# Designing an antibody Fv against an HPr family phosphocarrier protein

The target is an HPr family phosphocarrier protein from Paenibacillaceae: MATKKIVIRLSEDKTIAELGKILTGFNSEVMIKKNEGVHYKEANLKSILGLINLRLNNGDGVTIEGVGEEAEEAVEVVATFLGGTR

The starting Fv, with VH and VL each numbered sequentially: VH: QVQLQQSGPELVRPGVSVKISCKGSGYTSVSKNVHWVKQSHAESLEWIGVINLDNGNANYNQKFKDKATMTVDISSSTAYLELARLTSEDSAIYYCARNRRGLFALFYWGQGTLVTVSS VL: DIVMTQTPKFLLVSAGDKVTITCKASQSVSNDLTWYQQKPGQSPKLLIYYISVRRAGVPDRFTGSGYGTDFTFTISTVQAEDLAVYFCQQDKSLPLTFGGGTKVEIK

The predicted pose of the binder on its target:
């Protein structure tokens, strides 16, 4: 299992649908978790309804968790896509 | 895991054509795109184009539009690069390469095919 | 076409030295920047993609950074097996374009 915490800073030229497509190329399942004190929401990044339910905004703190053979790379790709390394 | 096997080296005279093959095996996480790359010398990589293994749709670098023709055999999942009217400037190593779905970075490379055009 | 300008063209270093290679794009490629290693007689090998994501099995001494037009590839403590030509490549738009390469030799 791989995990990474980031602050969302999504670039204007990137969309969440684009991220879903990238993840189909990895042998892993990736979850994103939004924790606000005692409340927490999560979604599988391949689930459009789940992602809508999270209501992700720039500035949100999230935890990215991956499982599977390629989880470490997939988590790093998601983190970079969502702006975690800028 | 993913292996791309290219046809062997070619030694040809100017003015003829050559056709290079690329066949992959292994993991299914790769995209259906096959890219072709020319290496004229150690510090020169040039993208020729990309072709889709399922439907044969291709996108060419304009520089190679009149030199190169990419085709596929859908039933065998084999990509081909044909180089026409060869000159000494076409002498190079030609690679096939494949990307992962959603990313155009070239994750998987064939061993290369040396084409030598001699008078 | 997006022009990738890679510097330096040649480095002669000692084992243990830090190697720094830069790549500049003629227009923004945002995150879509990849680094390849090509050892003598071998095909190019992808080391780092998406600016900074190391491919599985790539040692920690290889790192990438940057965004948009300015990118850096670093080998923190170069080893004898790192003798190669290194290339950057943008994968934002077609045609895909490569930097001119950096030959790294170890004394």
């Amino acid at each position: 299992m791989a995990t990474k915490k980031i602050v969302i800073r999504l670039s204007e030229d990137k969309t969440i649908a684009e991220l879903g497509k990238i993840l189909t190329g990895f042998n892993s399942e990736v979850m994103i978790k939004k924790n606000e004190g005692v409340h927490y929401k999560e979604a599988n990044l391949k689930s459009i309804l789940g992602l809508i339910n999270l209501r992700l905004n720039n500035g949100d703190g999230v935890t990215i968790e991956g499982v599977g053979e390629e989880a470490e790379e997939a988590v790093e790709v998601v983190a970079t896509f969502l702006g975690g390394t800028r | 895991q993913v292996q791309l096997q290219q046809s062997g080296p070619e030694l040809v005279r100017p003015g003829v054509s050559v056709k290079i093959s690329c066949k992959g095996s292994g993991y299914t996480s790769v995209s259906k795109n096959v890219h072709w790359v020319k290496q004229s010398h150690a510090e020169s990589l040039e993208w020729i184009g990309v072709i889709n293994l399922d439907n044969g749709n291709a996108n060419y670098n304009q520089k190679f539009k009149d030199k190169a023709t990419m085709t596929v055999d859908i039933s065998s999942s084999t990509a081909y690069l044909e180089l026409a009217r060869l000159t000494s400037e076409d002498s190079a190593i030609y690679y096939c390469a494949r990307n992962r779905r959603g990313l155009f970075a070239l994750f998987y490379w064939g061993q290369g095919t040396l084409v030598t055009v001699s008078s | 076409d997006i022009v990738m300008t890679q510097t330096p063209k040649f480095l002669l270093v000692s084992a243990g030295d830090k190697v720094t290679i830069t790549c500049k794009a003629s227009q923004s490629v945002s995150n879509d920047l990849t680094w390849y290693q090509q050892k003598p007689g071998q095909s190019p090998k992808l080391l780092i993609y998406y600016i900074s994501v190391r491919r599985a099995g790539v040692p920690d001494r290889f790192t990438g950074s940057g965004y948009g037009t300015d990118f850096t590839f670093t080998i923190s403590t170069v080893q004898a097996e790192d003798l190669a030509v290194y290339f950057c490549q943008q994968d934002k738009s077609l045609p895909l374009t490569f930097g001119g390469g950096t030959k790294v030799e170890i004394k």

All structures and binding outcomes here are computer predictions, not measurements.

## VH G102W + VL Y49L

Q: Does VH G102W + VL Y49L give better or worse predicted binding than the reference, meaning the best design so far (here, the start)?

A: Far worse, and the model cannot place the mutant reliably. In the reference, VH G102 grazes target K21 and I22, where tryptophan may not fit. VL Y49 lies against target F26 and V77 and hydrogen-bonds to E73, which a leucine side chain cannot do. Either change could be responsible.

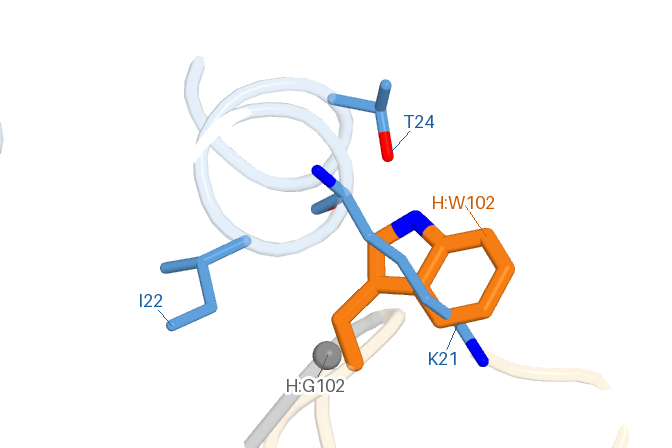
VH G102W overlaid on the reference pose near target K21, I22 and T24, with the old side chain gray, the new one orange and target residues blue. Here and below, any dashes link polar atoms that lie close in one sampled model; a bond that most other predictions lack is treated as absent in the text.

## VL I51T

Q: Briefly, what does VL I51T do to predicted binding?

A: It improves it, and this mutant becomes the reference. Neither side chain at this CDR-L2 position makes steady target contact, so the effect is presumably indirect. VL N31 switches its hydrogen bond from the target T80 backbone to K14, VH R100 settles against target G25, and VL Y49 against target E73. Salt bridges from VL D32 to target K14 and VL K92 to target D13 disappear, so they seem dispensable.

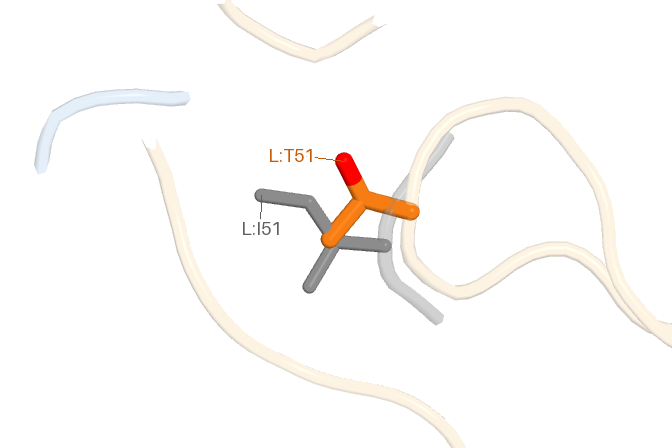
VL I51T, with no target residue close enough to draw.

## VH S29F + VH F104R

Q: Is VH S29F + VH F104R predicted to be a stronger or weaker binder than the reference?

A: A stronger one, and both changes carry forward. In CDR-H1, S29 only brushes target G25, whereas phenylalanine spreads across G25, F26 and N27. VL Y67 also gains a hydrogen bond to target D13. VH 104 has no steady target contact before or after. The ring's broader coverage is a plausible explanation, though neither change is tested alone.

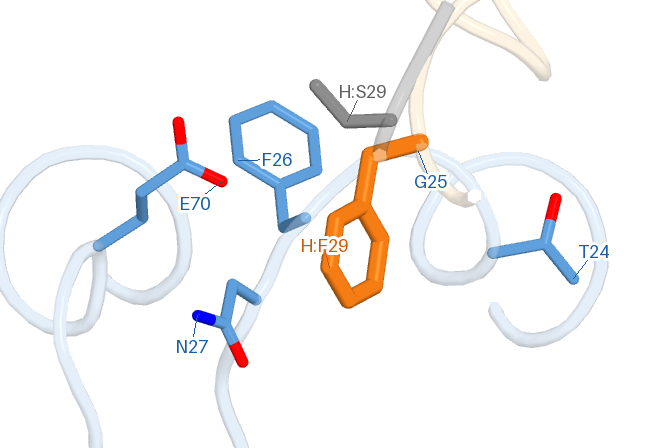
VH S29F beside target G25, F26 and N27.

## VL Y49R

Q: Does VL Y49R leave predicted binding better or worse than the reference?

A: Far worse, with no dependable placement on the target. This framework tyrosine rests against target F26, E73 and V77 while hydrogen-bonding to E73. Arginine could in principle pair with the glutamate, but its flexible, charged side chain probably suits the nonpolar neighbours poorly.

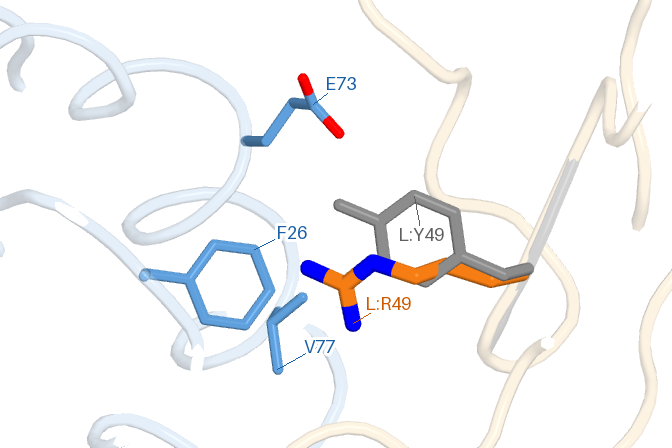
VL Y49R overlaid on the reference pose near target F26, E73 and V77.

## VH G102D

Q: In short, how does VH G102D affect predicted binding?

A: It impairs it greatly. The CDR-H3 glycine skims target K21, I22 and T24. Aspartate presses against K21, but no salt bridge appears despite the opposite charges. This position may have little room for a side chain, or the loop may need glycine's backbone freedom. Either would also fit the earlier tryptophan mutant.

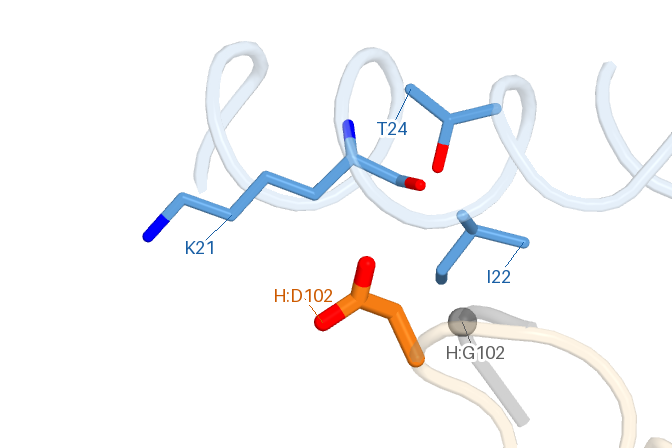
VH G102D beside target K21, I22 and T24.

## VL R54K

Q: Does the model make VL R54K a stronger or weaker binder than the reference?

A: Neither; it looks equivalent, and the reference stays. Both side chains are positive and only graze target E73 from CDR-L2. A hydrogen bond from VL S52 to target T80 drops out without evident cost.

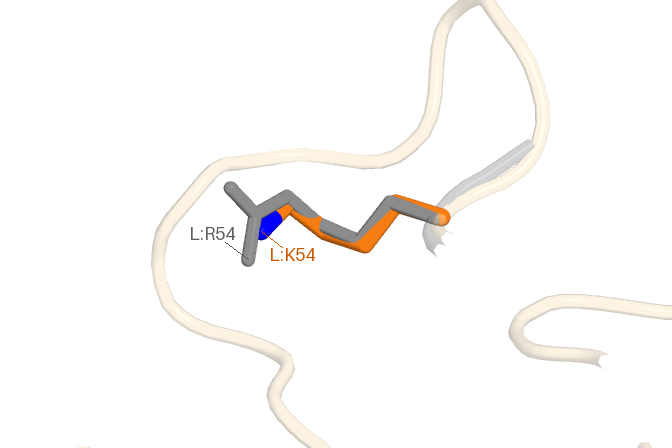
VL R54K, with no target residue near enough to show.

## VL Y49M

Q: Is predicted binding better or worse with VL Y49M?

A: Far worse. Methionine still touches target E73 and V77, but loses tyrosine's contact with F26 and its hydrogen bond to E73. Other links go too: VL S52 to target T80, VL V53 to target E73, and VL Y67 to target D13. Nonpolar bulk alone seems a poor substitute for a ring bearing a hydroxyl.

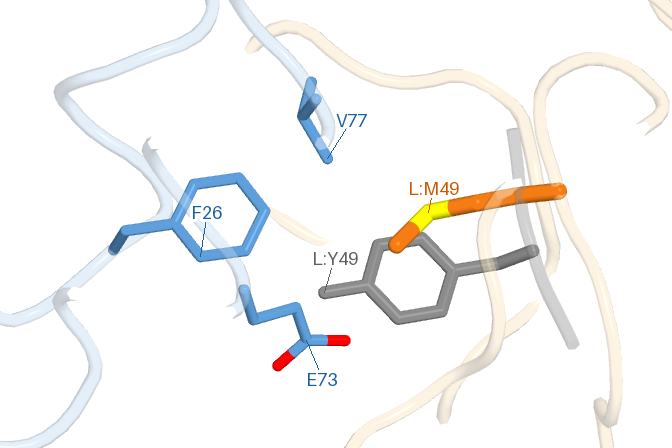
VL Y49M beside target F26, E73 and V77.

## VH F29W + VL A56I

Q: Briefly, what is the predicted effect of VH F29W + VL A56I?

A: Binding is impaired. Tryptophan keeps the contact with target G25 but gives up F26 and N27, so the larger ring covers less. VL 56 keeps its hydrogen bond to target E73, made through its backbone, while the VL S52 bond to target T80 is lost. A poorer fit at VH 29 is plausible, but the isoleucine may contribute.

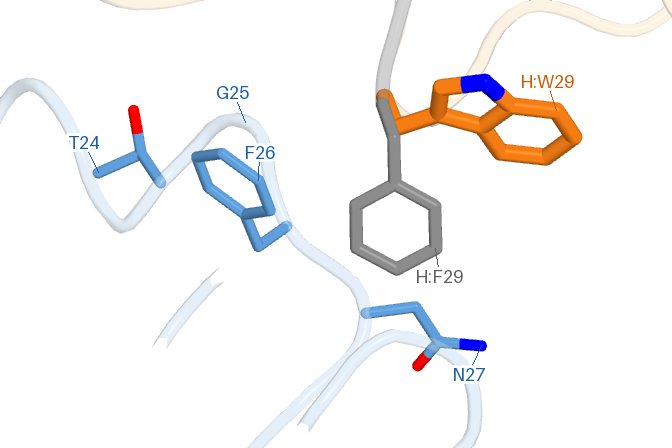
VH F29W beside target G25, F26 and N27.

## VH R100K + VL D32Y

Q: Which describes VH R100K + VL D32Y in the model, a stronger binder or a weaker one?

A: A stronger one, and it becomes the reference. In CDR-H3, lysine does what arginine did: it lies against target G25 and F26, hydrogen-bonds to the G25 backbone and forms a salt bridge with E70. In CDR-L1, D32 has no steady partner, whereas tyrosine reaches target E18 and I22 and hydrogen-bonds to E18. The new contacts point toward the tyrosine, although the pairing leaves the credit uncertain.

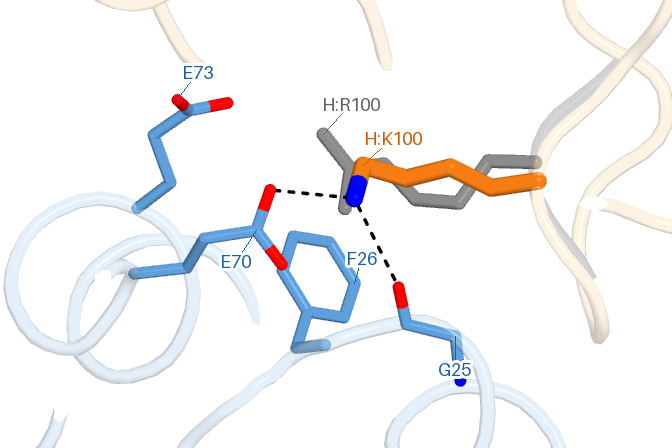
VH R100K beside target G25, F26, E70 and E73.

## VH L103A

Q: Does VH L103A leave the Fv binding better or worse in the model?

A: Far worse. This CDR-H3 leucine nestles against target I22 and F26, while alanine holds no steady contact. A methyl group is probably too short to cover this hydrophobic patch.

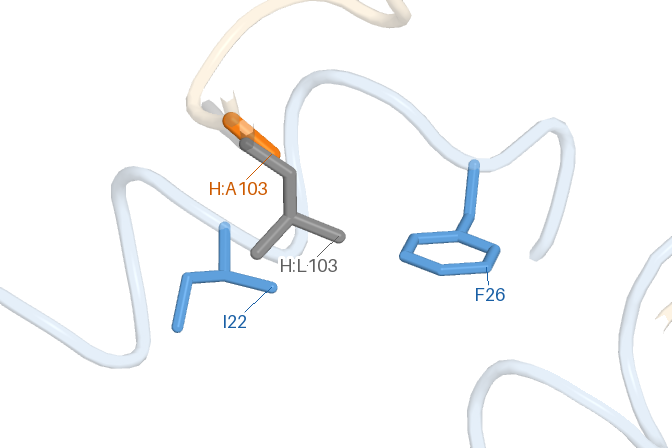
VH L103A beside target I22 and F26.

## VL R54K alongside VH K100 and VL Y32

Q: In short, what does VL R54K do to predicted binding in this background?

A: It has no clear effect, and arginine stays. Either residue makes only glancing contact with target E73, consistent with a peripheral position that accepts both positive side chains.

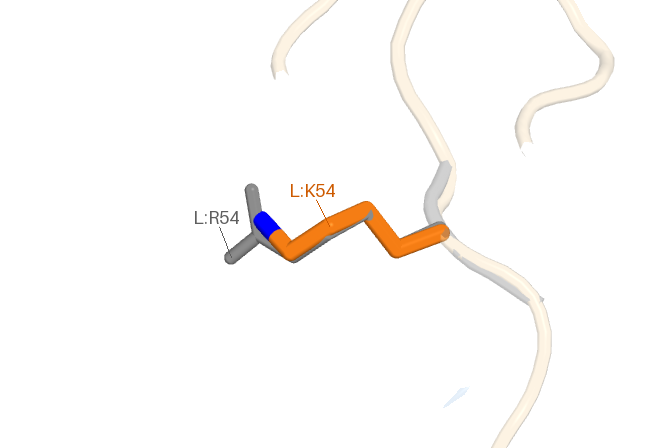
VL R54K, with no target residue within drawing range.

## VH R101P + VL Y32S

Q: Is VH R101P + VL Y32S expected to bind more strongly or more weakly than the reference?

A: More weakly. VH R101 lightly touches target K21, I22, T24 and G25, and proline settles against G25. Serine at VL 32 loses tyrosine's hold on target E18 and I22, presumably for lack of reach. VL Y50 also leaves target I22, and the hydrogen bonds from VL S52 to target T80 and VL Y67 to target S11 vanish. A restored salt bridge from VL K92 to target D13 does not make up the difference.

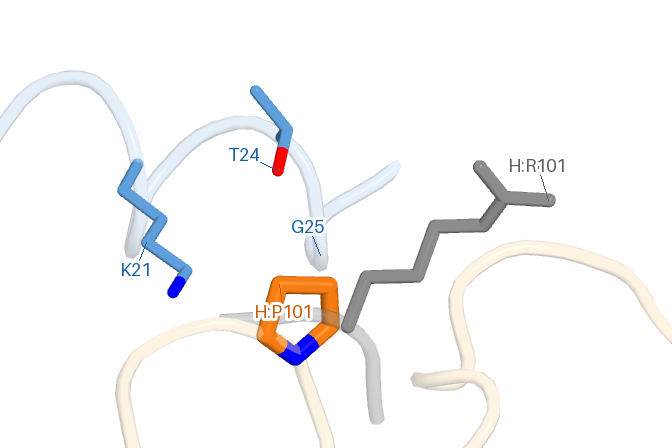
VH R101P beside target K21, T24 and G25.

## VL Y50R

Q: Does VL Y50R make predicted binding better or worse?

A: Far worse, and the model finds no convincing arrangement of the complex. This CDR-L2 tyrosine lies against target I22, T80 and F81, a largely nonpolar helical surface. Arginine removes the aromatic ring and probably puts a charge where it is hard to accommodate.

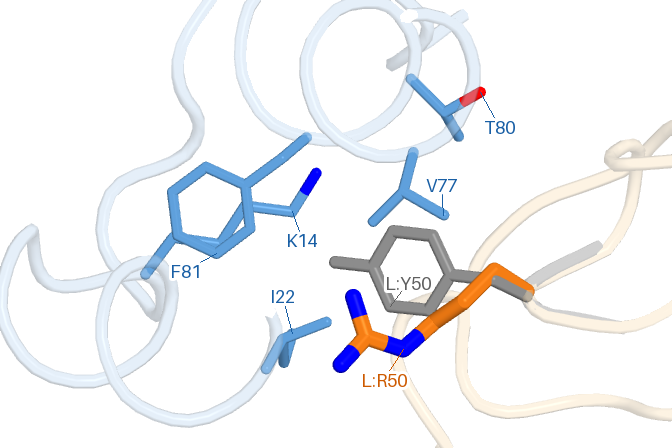
VL Y50R overlaid on the reference pose near target I22, T80 and F81.

## VL V53K + VL A56Q

Q: Briefly, how does predicted binding respond to VL V53K + VL A56Q?

A: It is greatly impaired, and the mutant's placement is uncertain. VL V53 fits against target E73, E76 and V77. The glutamates might seem to invite lysine, but a compact side chain may fit this helix better. VL A56 bonds to target E73 through its backbone, which glutamine could also do. That makes lysine the likelier cause, without proving it.

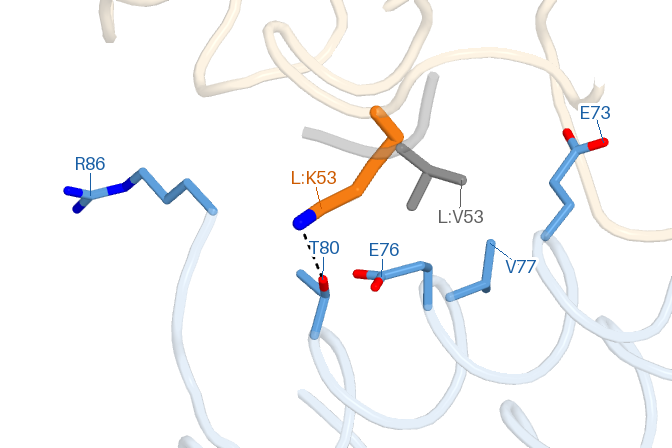
VL V53K beside target E73, E76 and V77.

## VH V30L + VH R101P

Q: Is VH V30L + VH R101P a stronger or weaker binder in the prediction?

A: Neither; it is about equivalent, and the reference stays. VH 30 makes no steady target contact either way, and proline again meets target G25. VL Y32 stops packing against target E18 and I22 but keeps its hydrogen bond to E18, while VL Y50 leaves I22. Proline's tolerance here suggests that VL Y32S drove the earlier decline, perhaps partly by removing that bond.

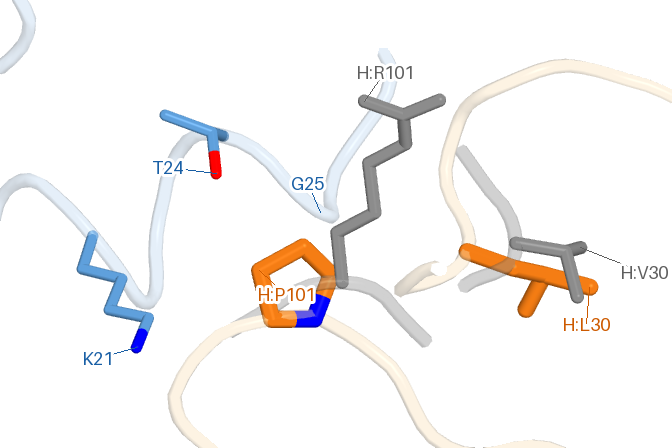
VH R101P + VH V30L, shown with target K21, T24 and G25.

## VL N31L + VL Y49I

Q: Does VL N31L + VL Y49I leave predicted binding better or worse than the reference?

A: Worse. Leucine at VL 31 trades a hydrogen bond to target K14 for contact with T80. Isoleucine at VL 49 keeps target F26 but loses V77 and E73, including the hydrogen bond. VL A56 also releases target E73, while VL R55 forms a salt bridge with it. That bridge or the retained F26 contact may explain why the drop is smaller than with methionine, but the individual effects are unresolved.

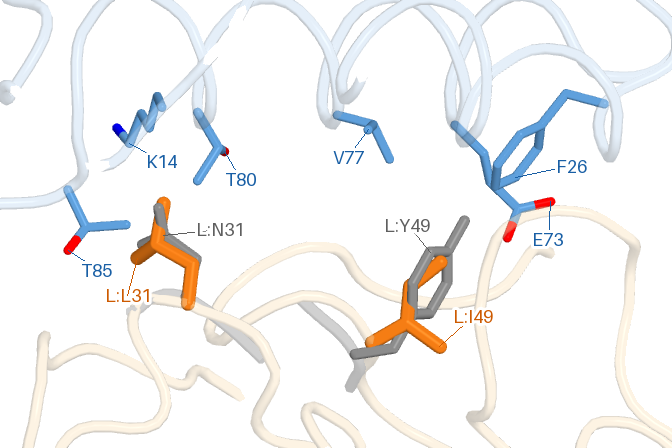
VL Y49I + VL N31L, shown with target K14, F26, E73, V77 and T80.

## VL Y50R + VL V53E

Q: In short, what is the computed effect of VL Y50R + VL V53E on binding?

A: It is greatly impaired, with no trustworthy model of the complex. Arginine again replaces the ring that covers target I22, T80 and F81. Glutamate replaces the valine beside target E73, E76 and V77, where like charges could repel. Since VL Y50R alone is enough for a large drop, the glutamate's own effect is unknown.

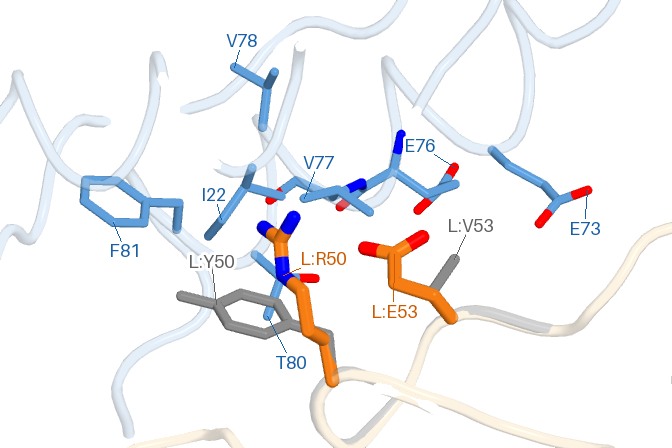
VL Y50R + VL V53E overlaid on the reference pose near target I22, E73, E76, V77, T80 and F81.

## The final design

The best design carries VH S29F + F104R + R100K and VL I51T + D32Y. It is predicted to bind far better than the start, with a confidently modelled interface.

Its sequence is: VH: QVQLQQSGPELVRPGVSVKISCKGSGYTFVSKNVHWVKQSHAESLEWIGVINLDNGNANYNQKFKDKATMTVDISSSTAYLELARLTSEDSAIYYCARNKRGLRALFYWGQGTLVTVSS VL: DIVMTQTPKFLLVSAGDKVTITCKASQSVSNYLTWYQQKPGQSPKLLIYYTSVRRAGVPDRFTGSGYGTDFTFTISTVQAEDLAVYFCQQDKSLPLTFGGGTKVEIK

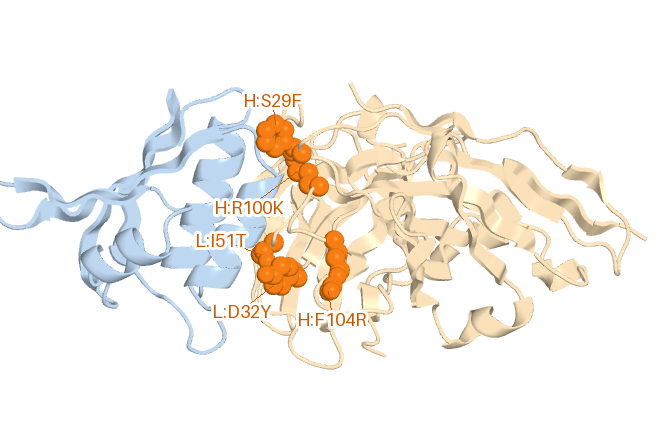
The whole final complex, with the target pale blue, the binder pale orange and side chains that differ from the start as orange spheres.

## What this target wants

The predictions favor covering the target's nonpolar surface at I22, F26, V77 and F81. VH 103 needs a hydrophobic side chain with leucine's reach, and VL 49 and VL 50 do best as tyrosines, with VL Y49 also bonding to target E73. The favored design adds phenylalanine at VH 29 over target G25 to N27 and tyrosine at VL 32 reaching target E18. It keeps a compact valine at VL 53 and has threonine at VL 51, which seems to help indirectly.

Around this core, a positive side chain at VH 100 pairs with target E70 and bonds to the G25 backbone. VL N31, S52 and Y67 supply hydrogen bonds to target K14, T80 and the S11/D13 loop, respectively. VH 30, VH 101 and VL 54 appear more forgiving.

The predictions argue against replacing VH G102, shortening VH L103 or giving up either tyrosine at VL 49 and 50. Less certainly, they disfavor tryptophan at VH 29, serine at VL 32 and a charge at VL 53. A nearby opposite charge on the target is not reason enough to add a charged residue where a ring or small side chain already fits.